The target is bacterial Peptidase M15A.

Target sequence: MNRIKISLNFYLNEFECPCCQRVKIDEILLWKLEALRIIWGMPLRVTSGYRCEKHNKEVGGAENSLHLRGRAVDIAVKEEDQGKFLTLAKLVGFKVIPYPKRNFVHLDVGGEGLGRISGDIESRVSNSPELLPFNPS

Starting binder sequence: DEEKLFKKVLKELEKKAEEFFKKEVKKFLKKNEEGAILALFLKFRGFLRVSIGSIAKKYGLKISDKQKDYILKKLYKIFRDEVIDPVYKKYLQ

A model of the two together, with the target as the first chain:
């Protein structure tokens, strides 16, 4: 299996759809996730990233799920840690949906909802092509 | 030798990172908005890119990918250490 490092702490295959191994990941989501990973101080386990339409339907996802666009990620977080995790996730700019009894948190960057972020900041990250290769083979 | 030079480069980068946070933590704490940590992270990331390039050029040092990863992990630990205490005091009571 080829693992492609797309940032300091993440590999592309962590975000692939388990059904078809295709992957999409929004660049701003990846930046926020890196910032969150760093301040959290422990590895983040991605339990769901990109979902193709077939897989999204199979798991009961909404028809307009942001997972279909690589703009959402589910992270395994034990119920007792979710209060702290949610606070940090919001401070890096994620929209959050907690599932305490199921030990995960949904994180997303909205449809367009990045708020006001400097274009220079976004431009700097988008000029790192190795961070976002979609590598069809 | 190259190992001593690399350690000198790393120490200089650590000092620059600490100076960066002396300037930036107060600005961060004054902001009471979502995304403040992302803004600080992205600003620090830009600072690191410039600083690593500048210092490597200063010493004529080629930095391998493994060395760059080591540097980044060390400097992002400083980022976490500078951010976590103010965040706990302000938001995590």
């Amino acid at each position: 299996m080829n693992r492609i490092k797309i940032s300091l702490n993440f590999y592309l295959n962590e975000f692939e759809c388990p059904c078809c191994q295709r992957v999409k990941i929004d660049e701003i989501l990846l930046w926020k996730l890196e910032a969150l990973r760093i301040i959290w101080g422990m590895p983040l386990r991605v339990t769901s990233g990109y979902r193709c339409e077939k897989h999204n339907k199979e798991v009961g996802g909404a028809e307009n799920s942001l997972h279909l666009r690589g703009r959402a990620v589910d992270i395994a977080v034990k119920e007792e840690d979710q209060g702290k995790f949610l606070t940090l996730a919001k401070l890096v700019g994620f929209k959050v949906i907690p599932y305490p009894k199921r030990n995960f948190v949904h994180l997303d960057v909205g449809g367009e909802g990045l708020g006001r972020i400097s274009g220079d900041i976004e431009s700097r990250v988008s000029n790192s092509p190795e961070l976002l290769p979609f590598n069809p083979s | 030798d190259e190992e001593k030079l690399f350690k000198k480069v790393l120490k200089e980068l650590e000092k620059k990172a600490e100076e960066f946070f002396k300037k930036e933590v107060k600005k961060f704490l004054k902001k009471n908005e979502e995304g403040a940590i992302l803004a600080l992270f992205l600003k620090f990331r830009g600072f690191l890119r410039v600083s690593i390039g500048s210092i490597a050029k200063k010493y004529g040092l080629k930095i391998s990918d493994k060395q760059k990863d080591y540097i980044l992990k060390k400097l992002y630990k400083i980022f976490r250490d500078e951010v976590i205490d103010p965040v706990y005091k302000k938001y995590l009571q």

All structures and binding outcomes here are computational predictions, and none has been measured.

Q: What happens when the starting binder receives I37A/L38E/F79Y?

A: The design is a far poorer predicted binder. Originally, I37 and L38 in binder helix 2 touch target L91, K32 and V92, while F79 in helix 3 meets target I39. Shrinking a side chain and adding polar groups may spoil this largely greasy fit, but no reliable pose emerges to check.

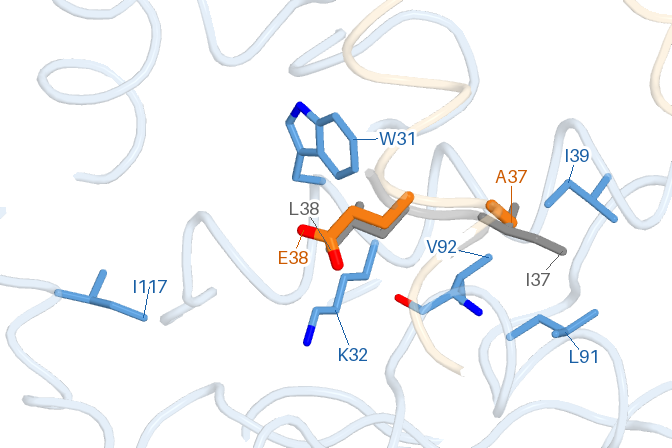
L38E and I37A near target K32, L91 and V92, with old side chains gray, new ones orange and target residues blue. These views use one predicted model apiece and draw its polar contacts as dashes; a bond that most other predictions lack is treated as absent in the text.

Q: How does F41I/L42A, in helix 2, fare?

A: It is predicted to weaken binding greatly. Binder F41 lies across target E34, A35 and I38, whereas isoleucine meets W31 and A35, and A42 only grazes the W31 that leucine covers. The smaller side chains probably leave this target helix too exposed, despite new contacts elsewhere.

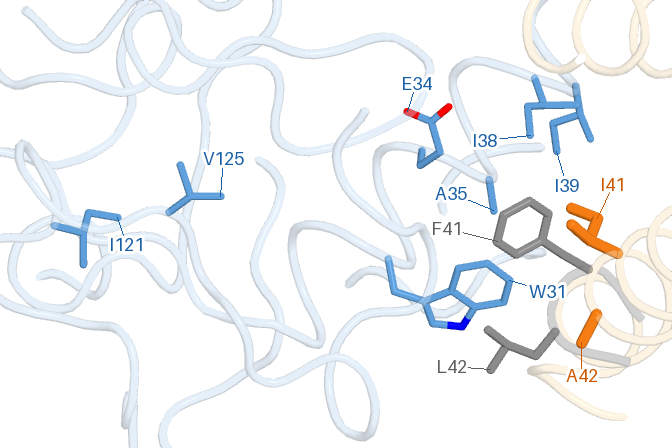
F41I and L42A with target W31, E34, A35 and I38.

Q: What about pairing I37A with R80Q?

A: The calculation strongly disfavors the pair. No dependable pose is found. Alanine offers target L91 less surface, and glutamine lacks the reach of binder R80, which extends from helix 3 to target I39 and G41. Either could be responsible.

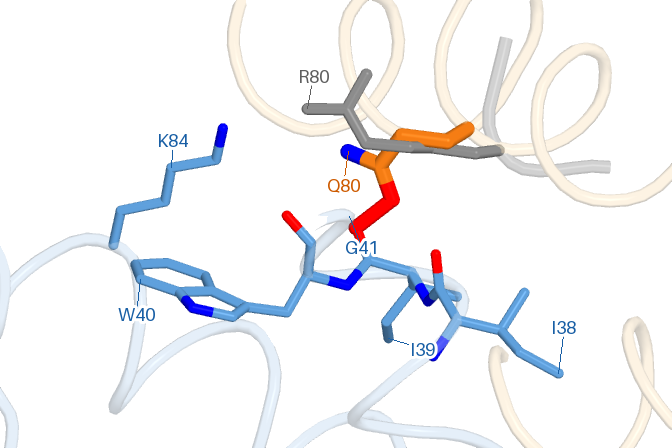
R80Q beside target I38, I39 and G41.

Q: What do L72M/L92Y, both in helix 3, do?

A: They are predicted to be harmless, with no clear gain. M72 keeps leucine's contact with target L8, as suits a similarly sized nonpolar residue. Y92 keeps target T87 and adds L91. The starting binder remains the working design.

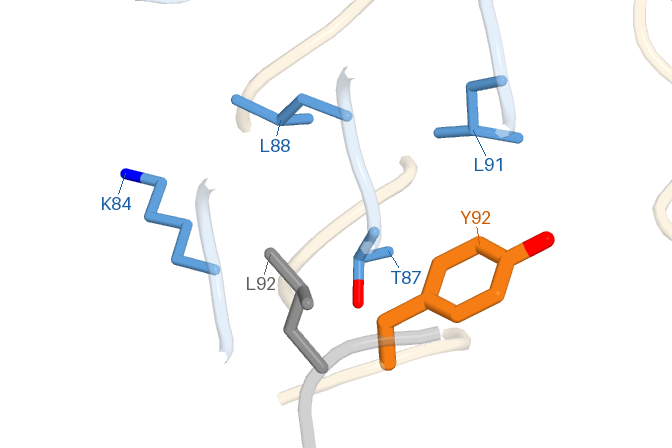
L92Y with target T87 and L91.

Q: How does the binder respond to E34A/R80E?

A: Predicted binding diminishes sharply. Binder E34, in the loop before helix 2, only brushes target K90 and L91, while R80 rests on target I39 and G41. Removing an acid near a lysine or placing one by a nonpolar patch could hurt, though the new pose is too uncertain to say.

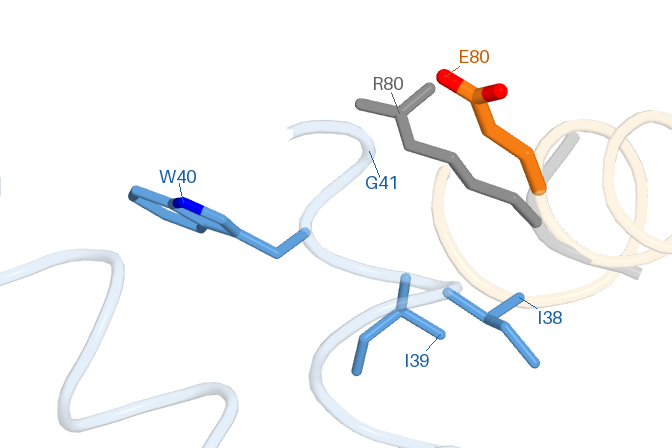
R80E, laid onto the working design's pose, near target I39 and G41.

Q: And L42M/D69V/R80M?

A: This is a much poorer predicted binder, with no trustworthy pose. Valine cannot form the salt bridge from D69, in binder helix 3, to target K5. The methionines also replace residues touching target W31, I39 and G41, so the bridge is only one suspect.

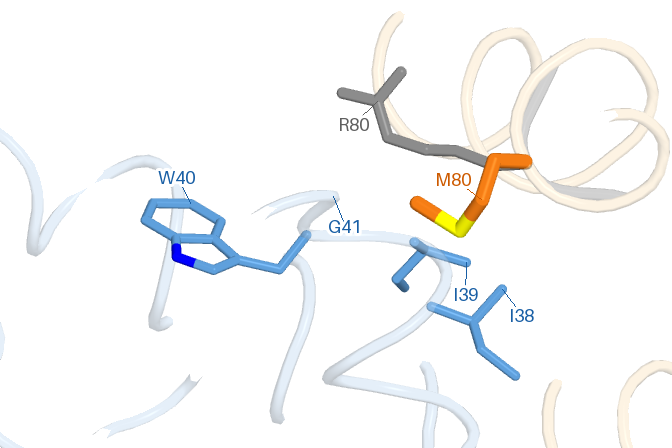
R80M, overlaid on the working design's pose, beside target I39 and G41.

Q: What follows from A36L/L42W/Y88G?

A: The combination is predicted to be very harmful. Binder A36 has no stable target contact, L42 touches target W31, and Y88 touches target K84. Added bulk may crowd helix 2, and glycine may loosen helix 3, but the complex cannot be modelled with confidence.

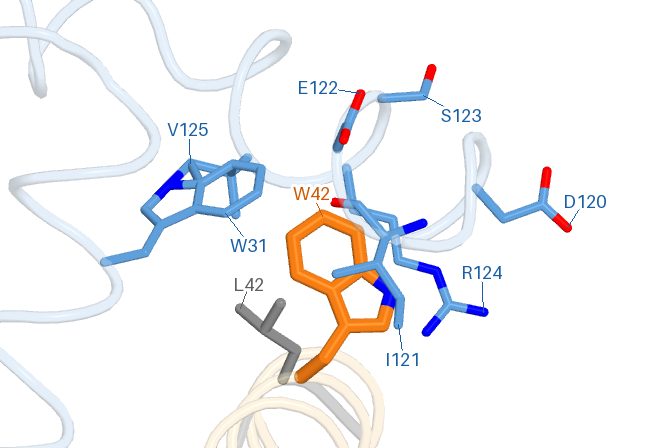
L42W, placed on the working design's pose, near target W31.

Q: What is the effect of L38G/L42Q in helix 2?

A: It is predicted to boost binding greatly. Position 38 trades side-chain contacts with target K32 and V92 for a backbone-to-backbone hydrogen bond with target L91, and binder G35 makes another with target K90. Q42 still lies against target W31. Binder Y76 gains target E34, while R80 loses I39 and G41.

Glycine plausibly lets the start of helix 2 approach the end of a target helix, where backbone groups need partners. Neither substitution is tested alone, however. Both enter the working design.

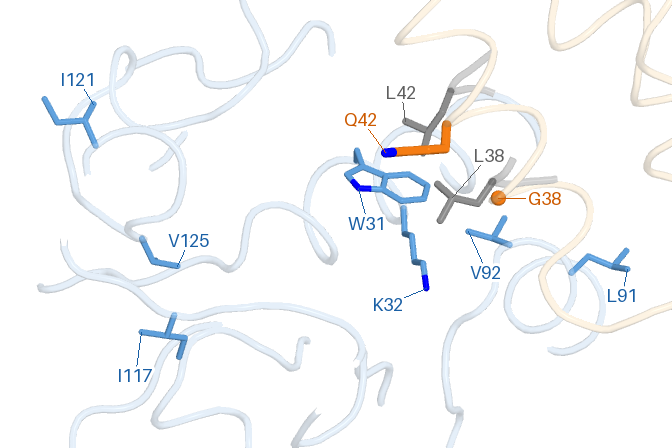
L38G and L42Q with target W31, K32, L91 and V92.

Q: Building on that, how does E34Q/R49K/K68P do?

A: It is heavily disfavored by the calculation. In the working design, binder E34 touches target K90, R49 touches target P136, and K68 has no steady partner. Losing the acid, shortening the arginine or kinking helix 3 with proline could each matter, and no reliable pose settles which.

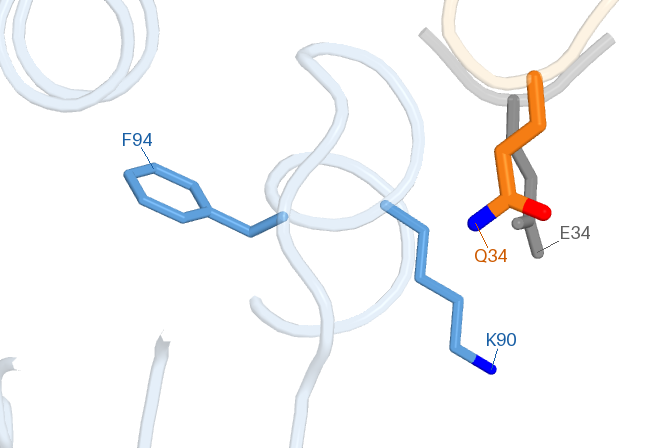
E34Q beside target K90.

Q: What comes of R45K/L72Y?

A: Predicted binding is much weaker, and the pose is unresolved. R45, in binder helix 2, lies on target W31 and hydrogen-bonds to the backbone of target P133. Lysine keeps the charge but lacks arginine's flat, bond-rich tip. Tyrosine may also be too bulky where binder L72 meets target L8 and F134.

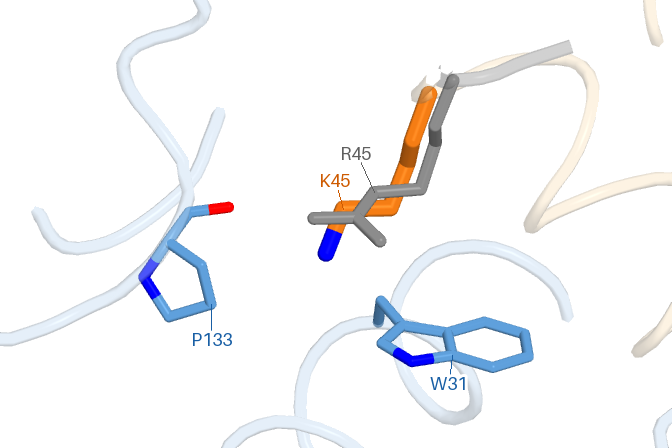
R45K, set on the working design's pose, with target W31 and P133.

Q: Where does E34D/Q42N/V83F leave the binder?

A: It becomes a far poorer predicted binder. The shorter D34 and N42 still touch target K90 and W31, while F83 loses valine's faint contact with target I39. Binder Y76 lets go of target E34, F79 leaves target I38, and R80 loses its hydrogen bond to the I38 backbone. Helix 3 gains other contacts, at target I39 and G41, so the drop is only partly explained.

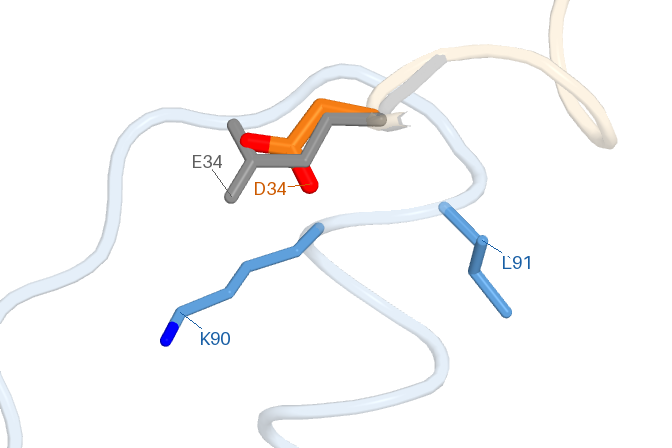
E34D near target K90 and L91.

Q: What about L72V/R80V/Y91W along helix 3?

A: These are predicted to diminish binding severely. V72 only skims target L8 and E130, where leucine rests on L8 and F134. V80 cannot make arginine's hydrogen bond to the target I38 backbone, and W91 loses tyrosine's contact with target L91. The pose shifts, perhaps because the valines are too short to hold it.

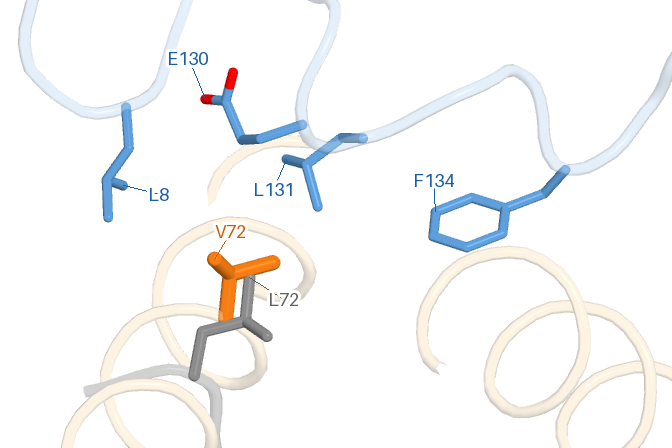
L72V with target L8, E130 and F134.

Q: How is E34V/G38S received?

A: The calculation strongly disfavors it and yields no credible pose. Even serine may obstruct the close approach that lets binder G38 hydrogen-bond to the target L91 backbone. Valine also removes the binder's acid beside target K90, so the blame cannot be assigned.

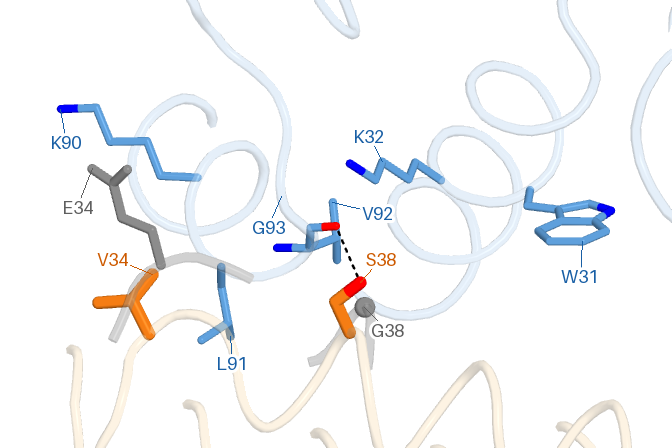
G38S and E34V near target K90, L91 and V92.

Q: What does D81K/I84M/Y91I, in helix 3, bring?

A: It is predicted to strengthen binding. Binder I84 scarcely reaches target I39, whereas M84 settles against both I39 and L88. I91 keeps tyrosine's contact with target L91, position 81 has no steady partner before or after, and R80 regains target I39 and G41. Methionine's flexible reach is a plausible cause, though it is not isolated. All three join the working design.

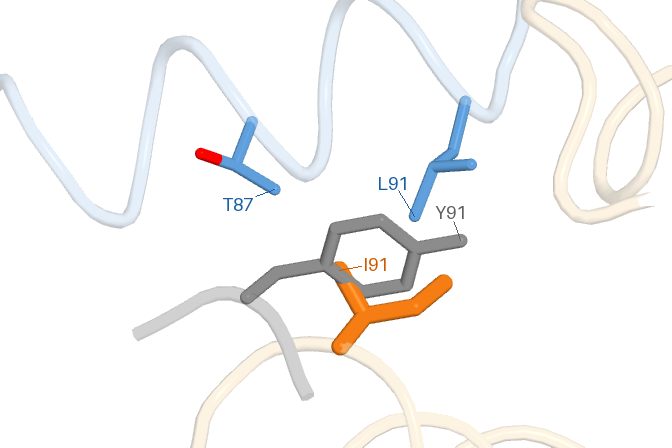
Y91I beside target T87 and L91.

Q: What happens with F41Q/I63V?

A: Predicted binding falls steeply, leaving no dependable pose. Binder F41 spans target W31, E34, A35 and I38, while I63, in a loop, makes no steady target contact. Replacing that broad ring with a polar amide is the likelier cause.

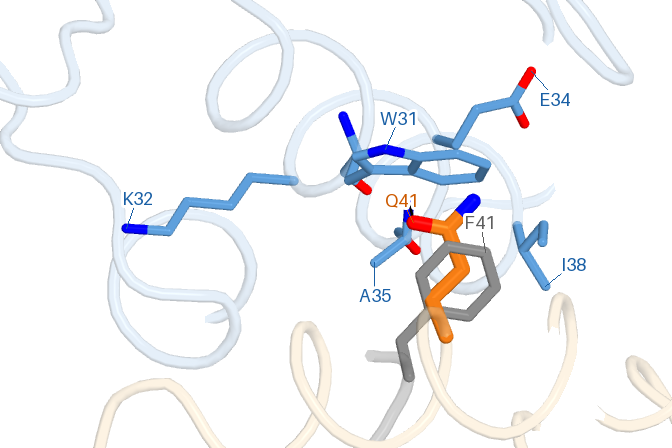
F41Q with target W31, E34, A35 and I38.

Q: And R45Y/M84L?

A: The pair is predicted to be very harmful. In the working design, R45 touches target W31 and forms a salt bridge with target E130, which tyrosine cannot do. Leucine may also lack methionine's reach toward target I39 and L88. With the pose uncertain, both remain conjecture.

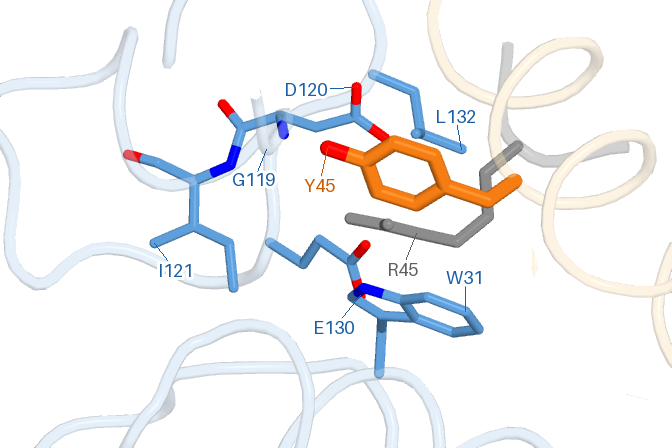
R45Y, laid onto the working design's pose, near target W31 and E130.

Q: What does N32A/K73R change?

A: Predicted binding is essentially unchanged. Binder loop position 32 brushes target L91 either way. In helix 3, R73 makes fuller contact with target L8 than lysine does, but brings its positive charge near target K5, and the effects may cancel. Neither substitution is kept.

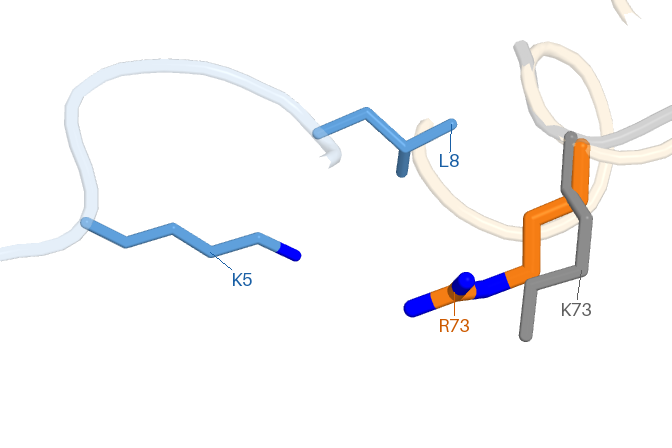
K73R with target K5 and L8.

The best design overall carries L38G/L42Q/D81K/I84M/Y91I. It is a far better predicted binder than the start, with a confidently modelled interface.

Final binder sequence: DEEKLFKKVLKELEKKAEEFFKKEVKKFLKKNEEGAIGALFQKFRGFLRVSIGSIAKKYGLKISDKQKDYILKKLYKIFRKEVMDPVYKKILQ

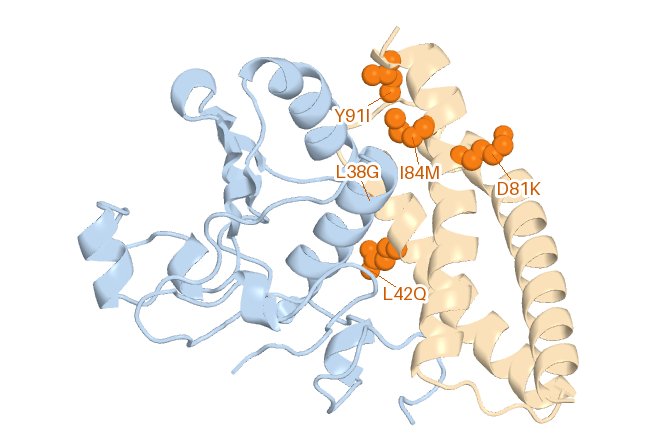
The final complex, with the target pale blue, the binder pale orange and side chains that differ from the start as orange spheres.

Against this target, the predictions favor a close backbone fit between binder residues 35 to 38 and target K90, L91 and V92, with glycine at 38 and a nonpolar I37 alongside. Further along helix 2, they favor aromatic F41 across target W31, E34, A35 and I38, glutamine at 42 against W31, and arginine at 45 pairing with E130.

On helix 3, the favored design pairs D69 with target K5, sets a medium nonpolar residue at 72 against L8, and covers target I38 and I39 with Y76, F79 and R80, whose long side chain also bonds to the I38 backbone. Flexible M84 reaches target I39 and L88, and nonpolar I91 meets target L91.

The calculation argues against shrinking I37 or L72, giving up the F41 ring, adding a side chain at 38, or replacing binder E34, R45 or R80. Each of those changes is tested only in combination, so these cautions are inferences.